# Substitutions in a nanobody against a Streptomyces DUF5133 protein

The surface in question is mostly helical, with a stretch of loop near the N-terminus, and it mixes hydrophobic, polar and charged side chains. It belongs to a DUF5133 domain-containing protein from Streptomyces, and the sequence used here may be just one domain of that protein.

Target: MLLPDRNTVERLLRHYRTQEQSVLDGPCDLSVRRRFEDTAYTLCVLMGVRSTAEALVAAERYVATRASL

Starting nanobody: QVQLQESGGGVVGPGGSLRLACAFSGRTSSIHAMAWFRQTPGEERDFVAAIFLRIGFISYGDFVEGRFTITRDNAKNTVNLQMNFLKPEDTADYYCAALVRLGSGDFEQYWGQGTQVTVSS

Predicted starting complex, target first:
């Protein structure tokens, strides 16, 4: 399996955090919640893990890794 | 259970345009994302573009610099890559890939056979 593109993972992680804030700020319609759940699933798929918590940790590490070496 | 077939490659002069297509068939409702990668001999595949069909999210590799556009054509079951302002360094084999959600919630990655793009100077 090819490693996920860092730019794609970074942008998706920011998208997730924005959606998460919208859900936490109060009631949201079903379409917003469904998109949030689909984004979390996408992160799980890209990072090769089954839980959102694991996916977030892995994605943050991946984005933070510098290619300068 | 997903079949991918690329088309649209060819030879073009610098500054020219090409439109690649990736036709997909089989269990298409389980396709979560489609992407384009490119490869030159002896190198690893470079990310070109992705479209995440379930969330409407699109991303491009840095080298694209606004020159390429990925789109979905539901009527033809294709994902297309419009490539404009082509440069000799864009010469490569271009591969379509699909990320497919399995019934268990697991996923698999599928690849097409590739289509050659040559930008001659």
């Amino acid at each position: 399996m090819l490693l996920p593109d860092r730019n794609t993972v970074e942008r998706l992680l920011r998208h997730y955090r924005t959606q998460e804030q919208s859900v936490l700020d109060g009631p949201c319609d079903l379409s917003v919640r469904r998109r949030f759940e689909d984004t979390a699933y996408t992160l799980c798929v890209l990072m090769g893990v089954r839980s959102t918590a694991e996916a977030l940790v892995a994605a943050e590490r991946y984005v933070a890794t510098r290619a300068s070496l | 259970q997903v079949q991918l077939q690329e088309s649209g490659g060819g030879v073009v002069g610098p500054g020219g345009s090409l439109r690649l297509a990736c036709a997909f068939s089989g269990r298409t409702s389980s396709i979560h994302a489609m992407a384009w990668f490119r490869q030159t001999p002896g190198e690893e595949r470079d990310f070109v573009a992705a479209i995440f069909l379930r969330i409407g999210f699109i991303s491009y590799g840095d080298f694209v610099e606004g020159r390429f556009t990925i789109t979905r054509d539901n009527a033809k079951n294709t994902v297309n890559l419009q490539m404009n302002f082509l440069k000799p360094e864009d010469t490569a084999d271009y591969y379509c890939a699909a990320l497919v959600r399995l019934g268990s919630g697991d996923f698999e990655q599928y690849w097409g056979q590739g289509t050659q793009v040559t930008v001659s100077s």

All structures here are computer models, and their effects on binding are predicted, not measured. Residues are numbered sequentially along each chain, so nanobody positions do not follow an antibody numbering scheme. Each design is made from, and compared with, the best one so far, which I call the reference.

## I55F and S104Y

The first design puts aromatic rings at binder position 55 in CDR2 and position 104 in CDR3. The starting nanobody has no reliable pose on the target, so neither original residue has contacts to describe. The pair ranks worse. The pose remains uncertain, leaving no structural explanation and no way to separate the two substitutions.

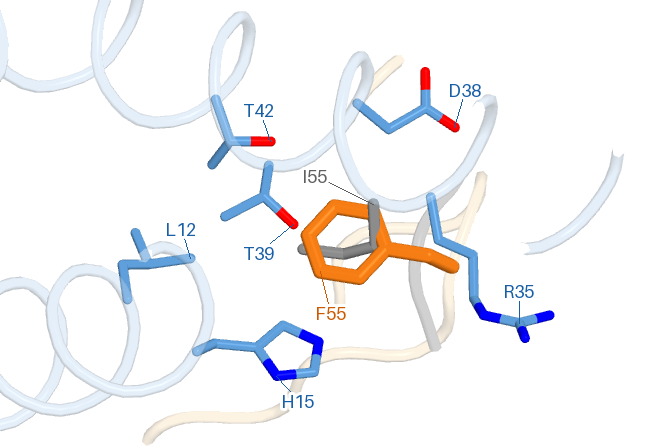
I55F near target L12, H15, D38 and T42, with the old side chain in gray, the new one in orange and target residues in blue. Each close-up shows one of several predicted models, with close polar atoms joined by dashes; only those that persist from model to model count as bonds in the text.

## F57N

Binder F57, in CDR2, gives up its ring for a small polar amide; its partners in the starting nanobody are unknown. This design is a poorer predicted binder, and the start remains the reference. Losing hydrophobic surface may matter, but there is no dependable pose to check that against.

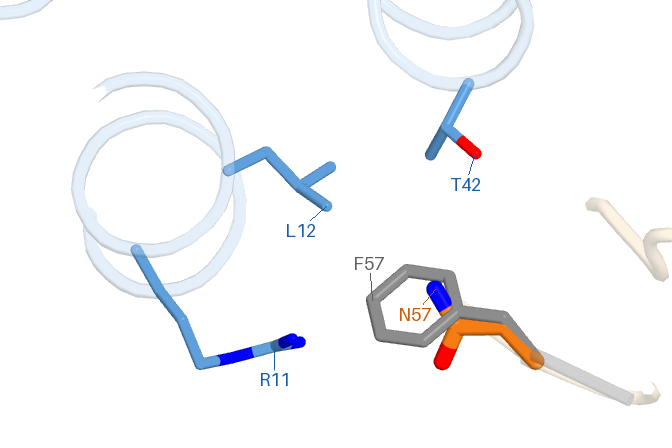
F57N in an overlay of the two binders, with target R11, L12 and T42.

## S59F and F107W

A small serine in the binder's CDR2 becomes phenylalanine, and a CDR3 phenylalanine grows to tryptophan. Again, the old residues have no assignable contacts. The design comes out far ahead in the prediction and becomes the reference, carrying both substitutions forward.

The nanobody now has a defined pose. Its F59 sits among target P4, T8, V9, L12 and L46, a largely hydrophobic cluster that a serine could hardly fill. Its W107 lies against target C44, V45, V49 and R50. Both rings plausibly help by burying nonpolar surface, but this design cannot apportion the gain.

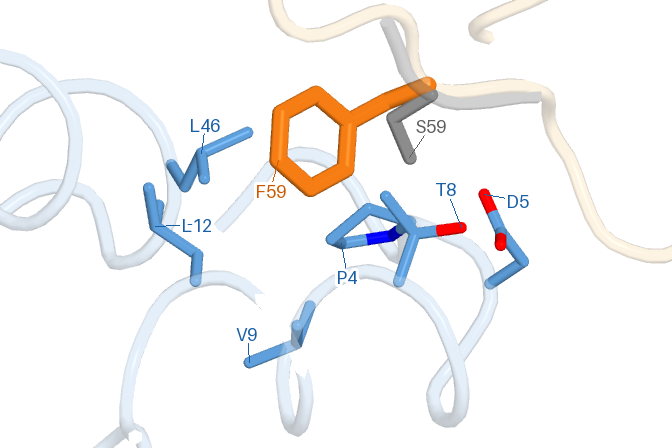
S59F in an overlay of the two binders, among target P4, T8, V9, L12 and L46.

## F52H

In the new reference, binder F52 in CDR2 rests on target T42, V45 and L46. Histidine keeps a flat ring there, though a smaller and more polar one. The substitution is computed to be strongly unfavorable, and the nanobody can no longer be placed reliably. The methyl-rich patch probably offers little to compensate for burying histidine's nitrogens.

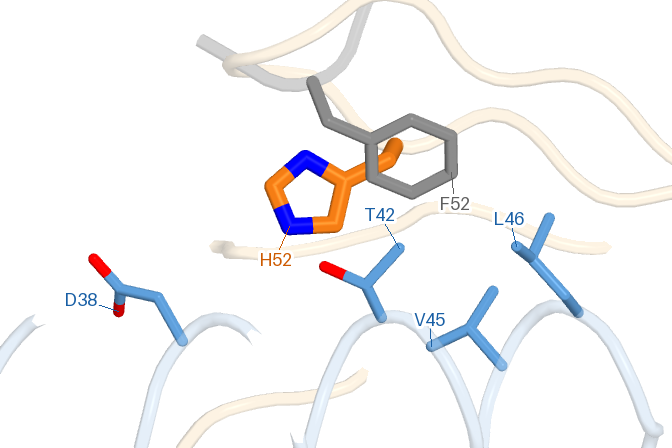
F52H beside target D38, T42, V45 and L46.

## F52I

Isoleucine presents a branched aliphatic side chain where binder F52 meets target T42, V45 and L46. This design ranks far worse, with no trustworthy pose. Read alongside histidine, it suggests that neither a ring nor hydrophobicity is enough alone, and that the site suits phenylalanine's combination of reach, flatness and nonpolar character.

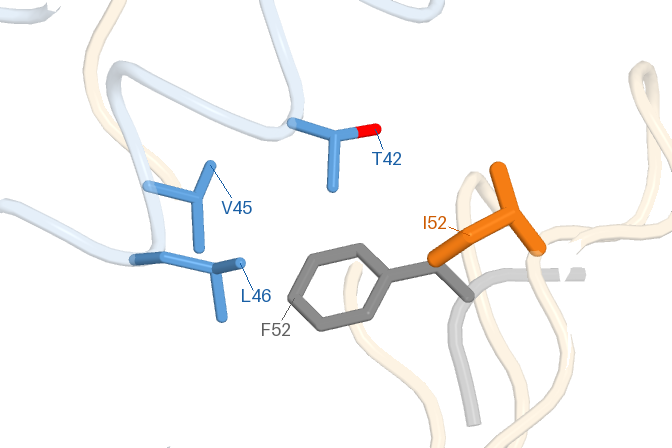
F52I with target T42, V45 and L46.

## L99Q

Binder L99 in CDR3 touches target V45, and glutamine replaces it with a polar side chain of roughly similar size. By the model, the result is less likely to bind, so leucine stays. Q99 still reaches target V45. The cost therefore seems to lie in the chemistry of the contact, since valine's side chain cannot hydrogen-bond to an amide.

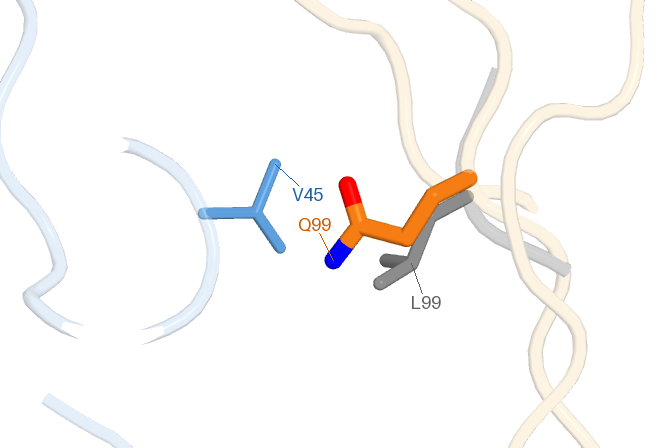
L99Q next to target V45.

## F57G

Binder F57 lies across target R11, L12 and H15, and glycine removes its side chain altogether. The design falls far behind in the prediction and has no settled pose. The ring probably supplies important packing against this helix, although glycine could also make CDR2 too flexible.

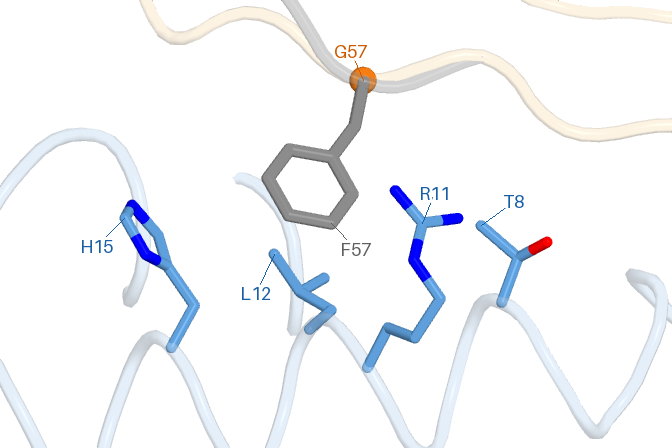
F57G overlaid on the reference pose, with target T8, R11, L12 and H15.

## R101K and W107E

Both substitutions are in CDR3. Binder R101 forms a salt bridge with target D38 and leans on target Y41, while binder W107 covers target C44, V45, V49 and R50. Lysine keeps the positive charge, and glutamate swaps a large ring for an acid. The design ranks better, and both substitutions pass into the reference.

K101 keeps the contact with target Y41 but not the salt bridge. E107 both touches that tyrosine and hydrogen-bonds to it, and binder L99 now reaches it too. In the framework, binder D62 gains a backbone-to-backbone hydrogen bond with target L3. Meanwhile, binder D106 loses its backbone hydrogen bond to target Y41 and its salt bridge with target R50.

My reading is that CDR3 regroups around the tyrosine and the gains outweigh the losses, though neither substitution can be credited alone. The tryptophan is evidently dispensable in this combination.

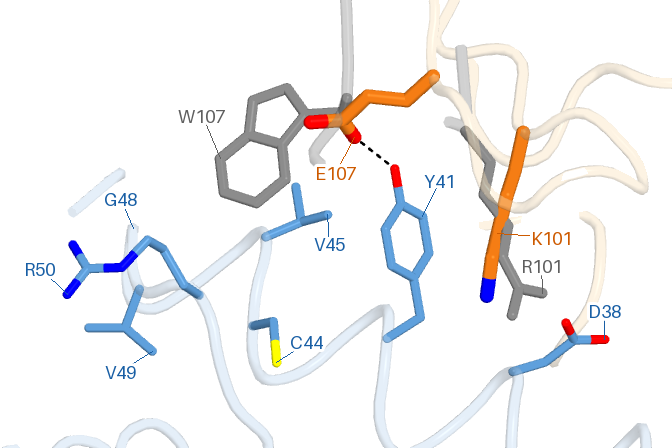
R101K and W107E with target D38, Y41, C44, V45, V49 and R50.

## H32F

Binder H32 in CDR1 sits against target D38 and Y41 and hydrogen-bonds to target T42. Phenylalanine offers a slightly larger ring with no polar atoms. The substitution is computed to be favorable, making this design the reference.

F32 loses the hydrogen bond but packs against target D38, Y41 and T42. Fuller contact with the tyrosine and threonine may be worth more than that bond, since an interface hydrogen bond must first repay the cost of separating both partners from water.

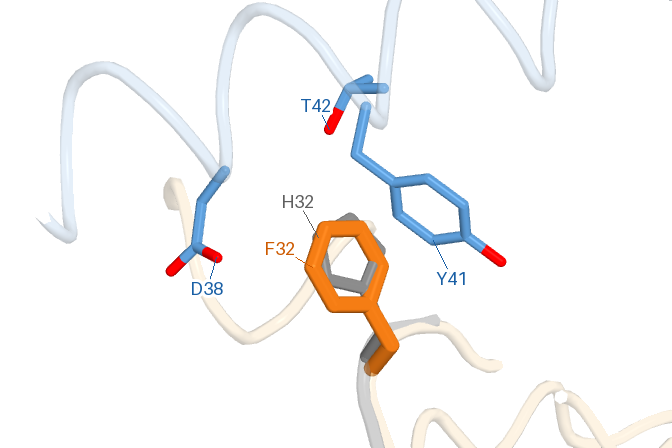
H32F against target D38, Y41 and T42.

## F57D

Aspartate brings a negative charge to the spot where binder F57 contacts target R11, L12 and H15. The result is a much poorer predicted binder whose placement is uncertain. Pairing with target R11 is conceivable on paper, but a short carboxylate probably cannot replace a ring spread over leucine, histidine and the aliphatic stem of arginine.

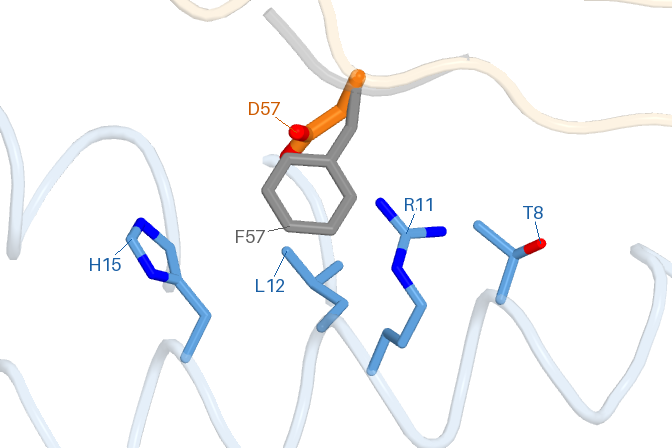
F57D overlaid on the reference pose, near target T8, R11, L12 and H15.

## F59I

Binder F59 occupies the cluster of target P4, T8, V9, L12 and L46, and isoleucine keeps the position hydrophobic. The design ranks far worse and loses its defined pose. This single substitution shows that F59 matters in its own right in the model. Isoleucine is shorter and branches near the backbone, so it probably cannot span the same cluster.

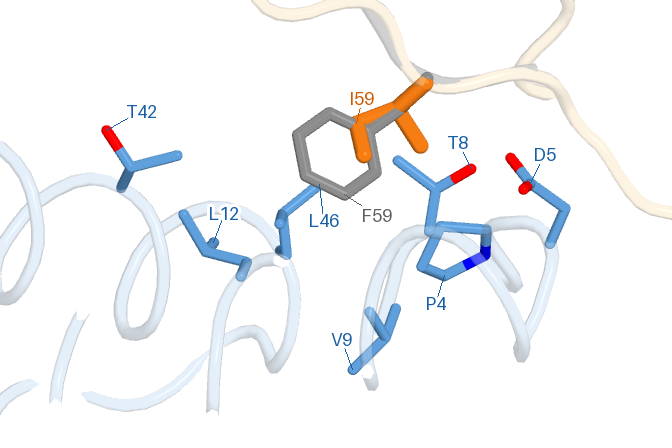
F59I overlaid on the reference pose, among target P4, T8, V9, L12 and L46.

## F52K

Here a flexible, positively charged lysine replaces binder F52 over target T42, V45 and L46. The model finds this design far less likely to bind and gives it no reliable orientation. Burying a charge on this uncharged patch should be costly, and lysine also lacks the ring's shape.

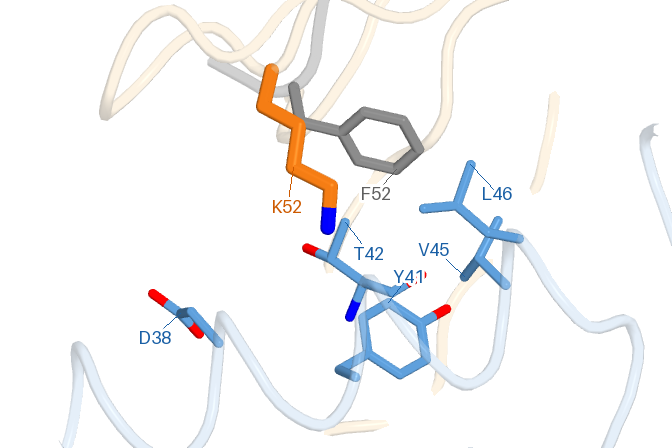
F52K overlaid on the reference pose, with target Y41, T42, V45 and L46.

## F52Y and I58K

Tyrosine adds a hydroxyl to the binder ring that contacts target T42, V45 and L46. Also in CDR2, lysine replaces I58, which only grazes target T8. Together they come out far behind in the prediction, without a dependable pose. A hydroxyl might fit poorly in a snug nonpolar site, consistent with the other results at position 52, but the lysine could also be responsible.

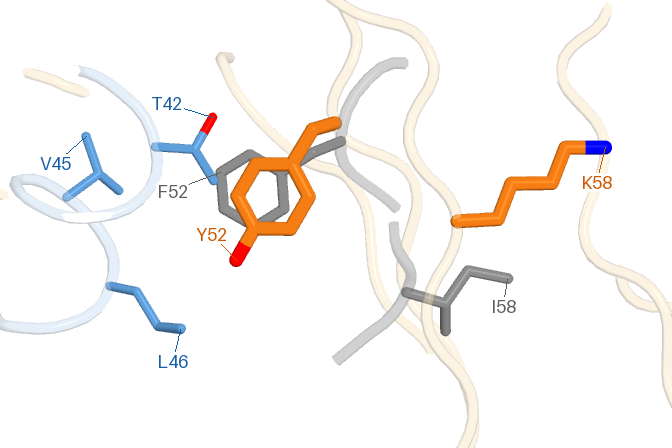
The F52Y and I58K design, with target T42, V45 and L46.

## F52I and K101R

This design puts isoleucine in place of binder F52, on target T42, V45 and L46, and restores arginine at binder K101, on target Y41. The combination is computed to be highly unfavorable.

The pose shifts, and I52 merely brushes target T42, while R101 still contacts target Y41. Binder F37, F47 and I55 lose their packing on target L2, P4 and T42, respectively. Binder R54 moves against target R34 and R35, close enough to the former for the like charges to repel. F52I is the likelier culprit, because it was very unfavorable alone in an earlier reference that also had R101.

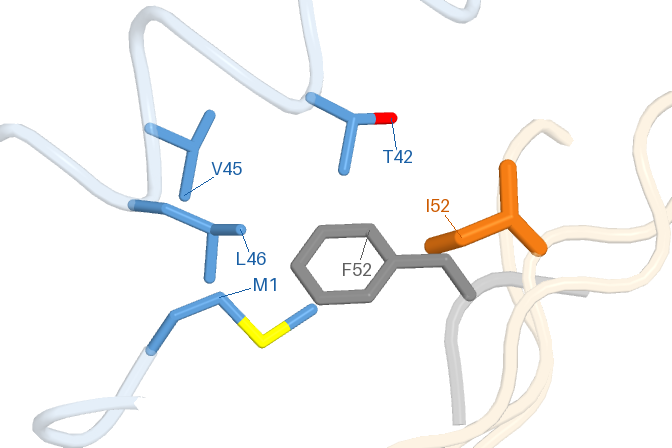
F52I with target M1, T42, V45 and L46.

## R54Y

Binder R54 in CDR2 lies against target D38 and forms a salt bridge with it. Tyrosine retains bulk but carries no charge. This design ranks far worse, and its pose is unresolved. The likely loss is charge complementarity, as an aromatic ring is a poor stand-in for arginine opposite a carboxylate.

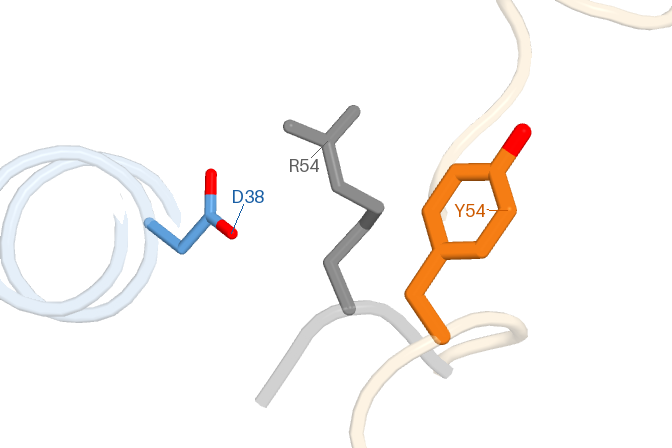
R54Y beside target D38.

## I55L

Binder I55 contacts target D38 and T42, and leucine has the same atoms with the branch one carbon farther out. The design is a far poorer predicted binder, with no clear placement on the target. The contacts do not explain so large an effect. Isoleucine's branching may suit the local fit or help shape CDR2.

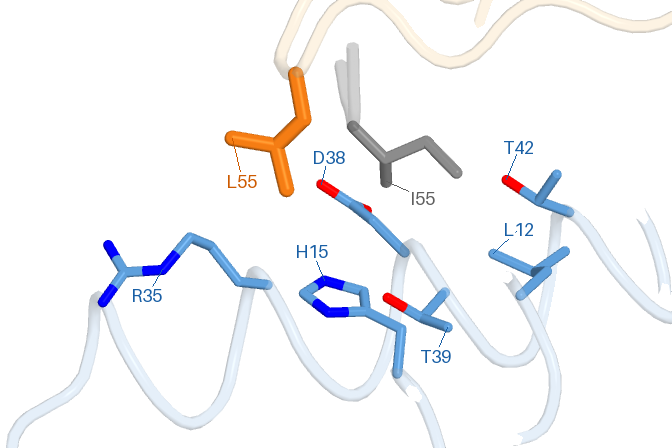
I55L overlaid on the reference pose, near target R35, D38, T39 and T42.

## F57N and I58F

Asparagine replaces binder F57, which covers target R11, L12 and H15, while phenylalanine replaces binder I58, in marginal contact with target T8. In the prediction the pair lands far behind, and no convincing pose emerges. The effects cannot be separated, but the result agrees with every earlier removal of F57. A ring at the neighboring position apparently does not compensate.

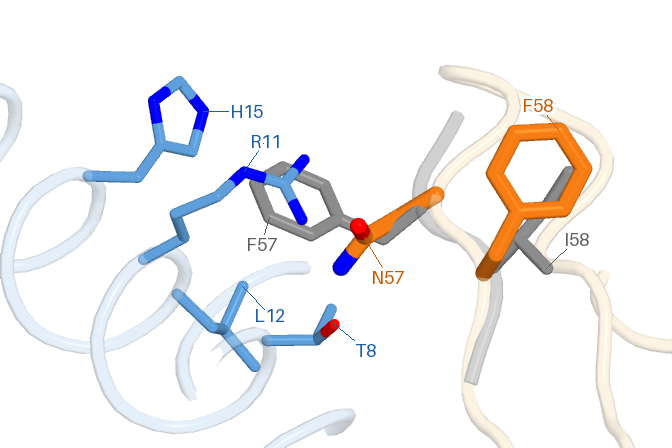
F57N and I58F overlaid on the reference pose, with target T8, R11, L12 and H15.

## F32K

Lysine takes the place of binder F32, which rests on target D38, Y41 and T42. By the model, this design is much less likely to bind, and its position on the target becomes uncertain. Any attraction to target D38 seems insufficient to offset the lost ring. Both histidine and phenylalanine support a defined pose, suggesting that a flat side chain suits this spot.

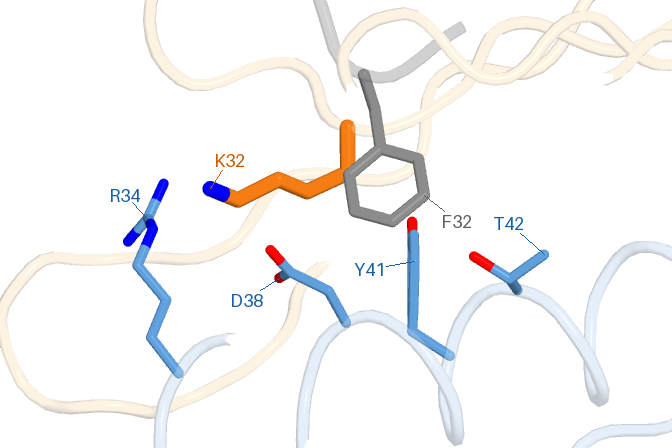
F32K with target R34, D38, Y41 and T42.

## What the predictions favor against this target

The best design is the reference established by H32F. Relative to the start it carries H32F, S59F, R101K and F107E, the last reached by way of tryptophan. It ranks far better than the starting nanobody, though its predicted interface is only moderately confident.

Final nanobody: QVQLQESGGGVVGPGGSLRLACAFSGRTSSIFAMAWFRQTPGEERDFVAAIFLRIGFIFYGDFVEGRFTITRDNAKNTVNLQMNFLKPEDTADYYCAALVKLGSGDEEQYWGQGTQVTVSS

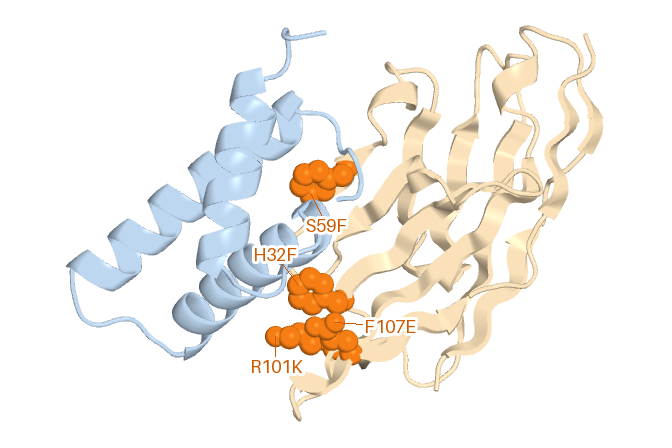
The final complex, with the target in pale blue, the binder in pale orange and side chains that differ from the start as orange spheres.

The predictions favor a core of phenylalanines in the binder's CDR2: F52 on target T42, V45 and L46; F57 across target R11, L12 and H15; and F59 among target P4, T8, V9, L12 and L46. Beside them, they favor a positive R54 opposite target D38 and a beta-branched I55 against target D38 and T42.

Around target Y41, the preferred binder arrangement is a nonpolar ring at 32, a hydrophobic leucine at 99, and K101 together with the hydrogen-bonding E107.

The modelled framework holds the target's N-terminal stretch. Binder F37 and F47 cover target L2, with F47 also on target P4. Binder Y60 and D62 form backbone hydrogen bonds with target D5 and L3, respectively, and D62 pairs with target R6. These positions were never substituted, so their importance is untested.

The predictions argue against trading the binder's phenylalanines at 32, 52, 57 and 59 for smaller, polar or charged residues, even when an opposite charge lies nearby on the target. They also warn against assuming that conservative substitutions are safe: F52I, F59I and I55L all preserve hydrophobicity, yet each is computed to be strongly unfavorable.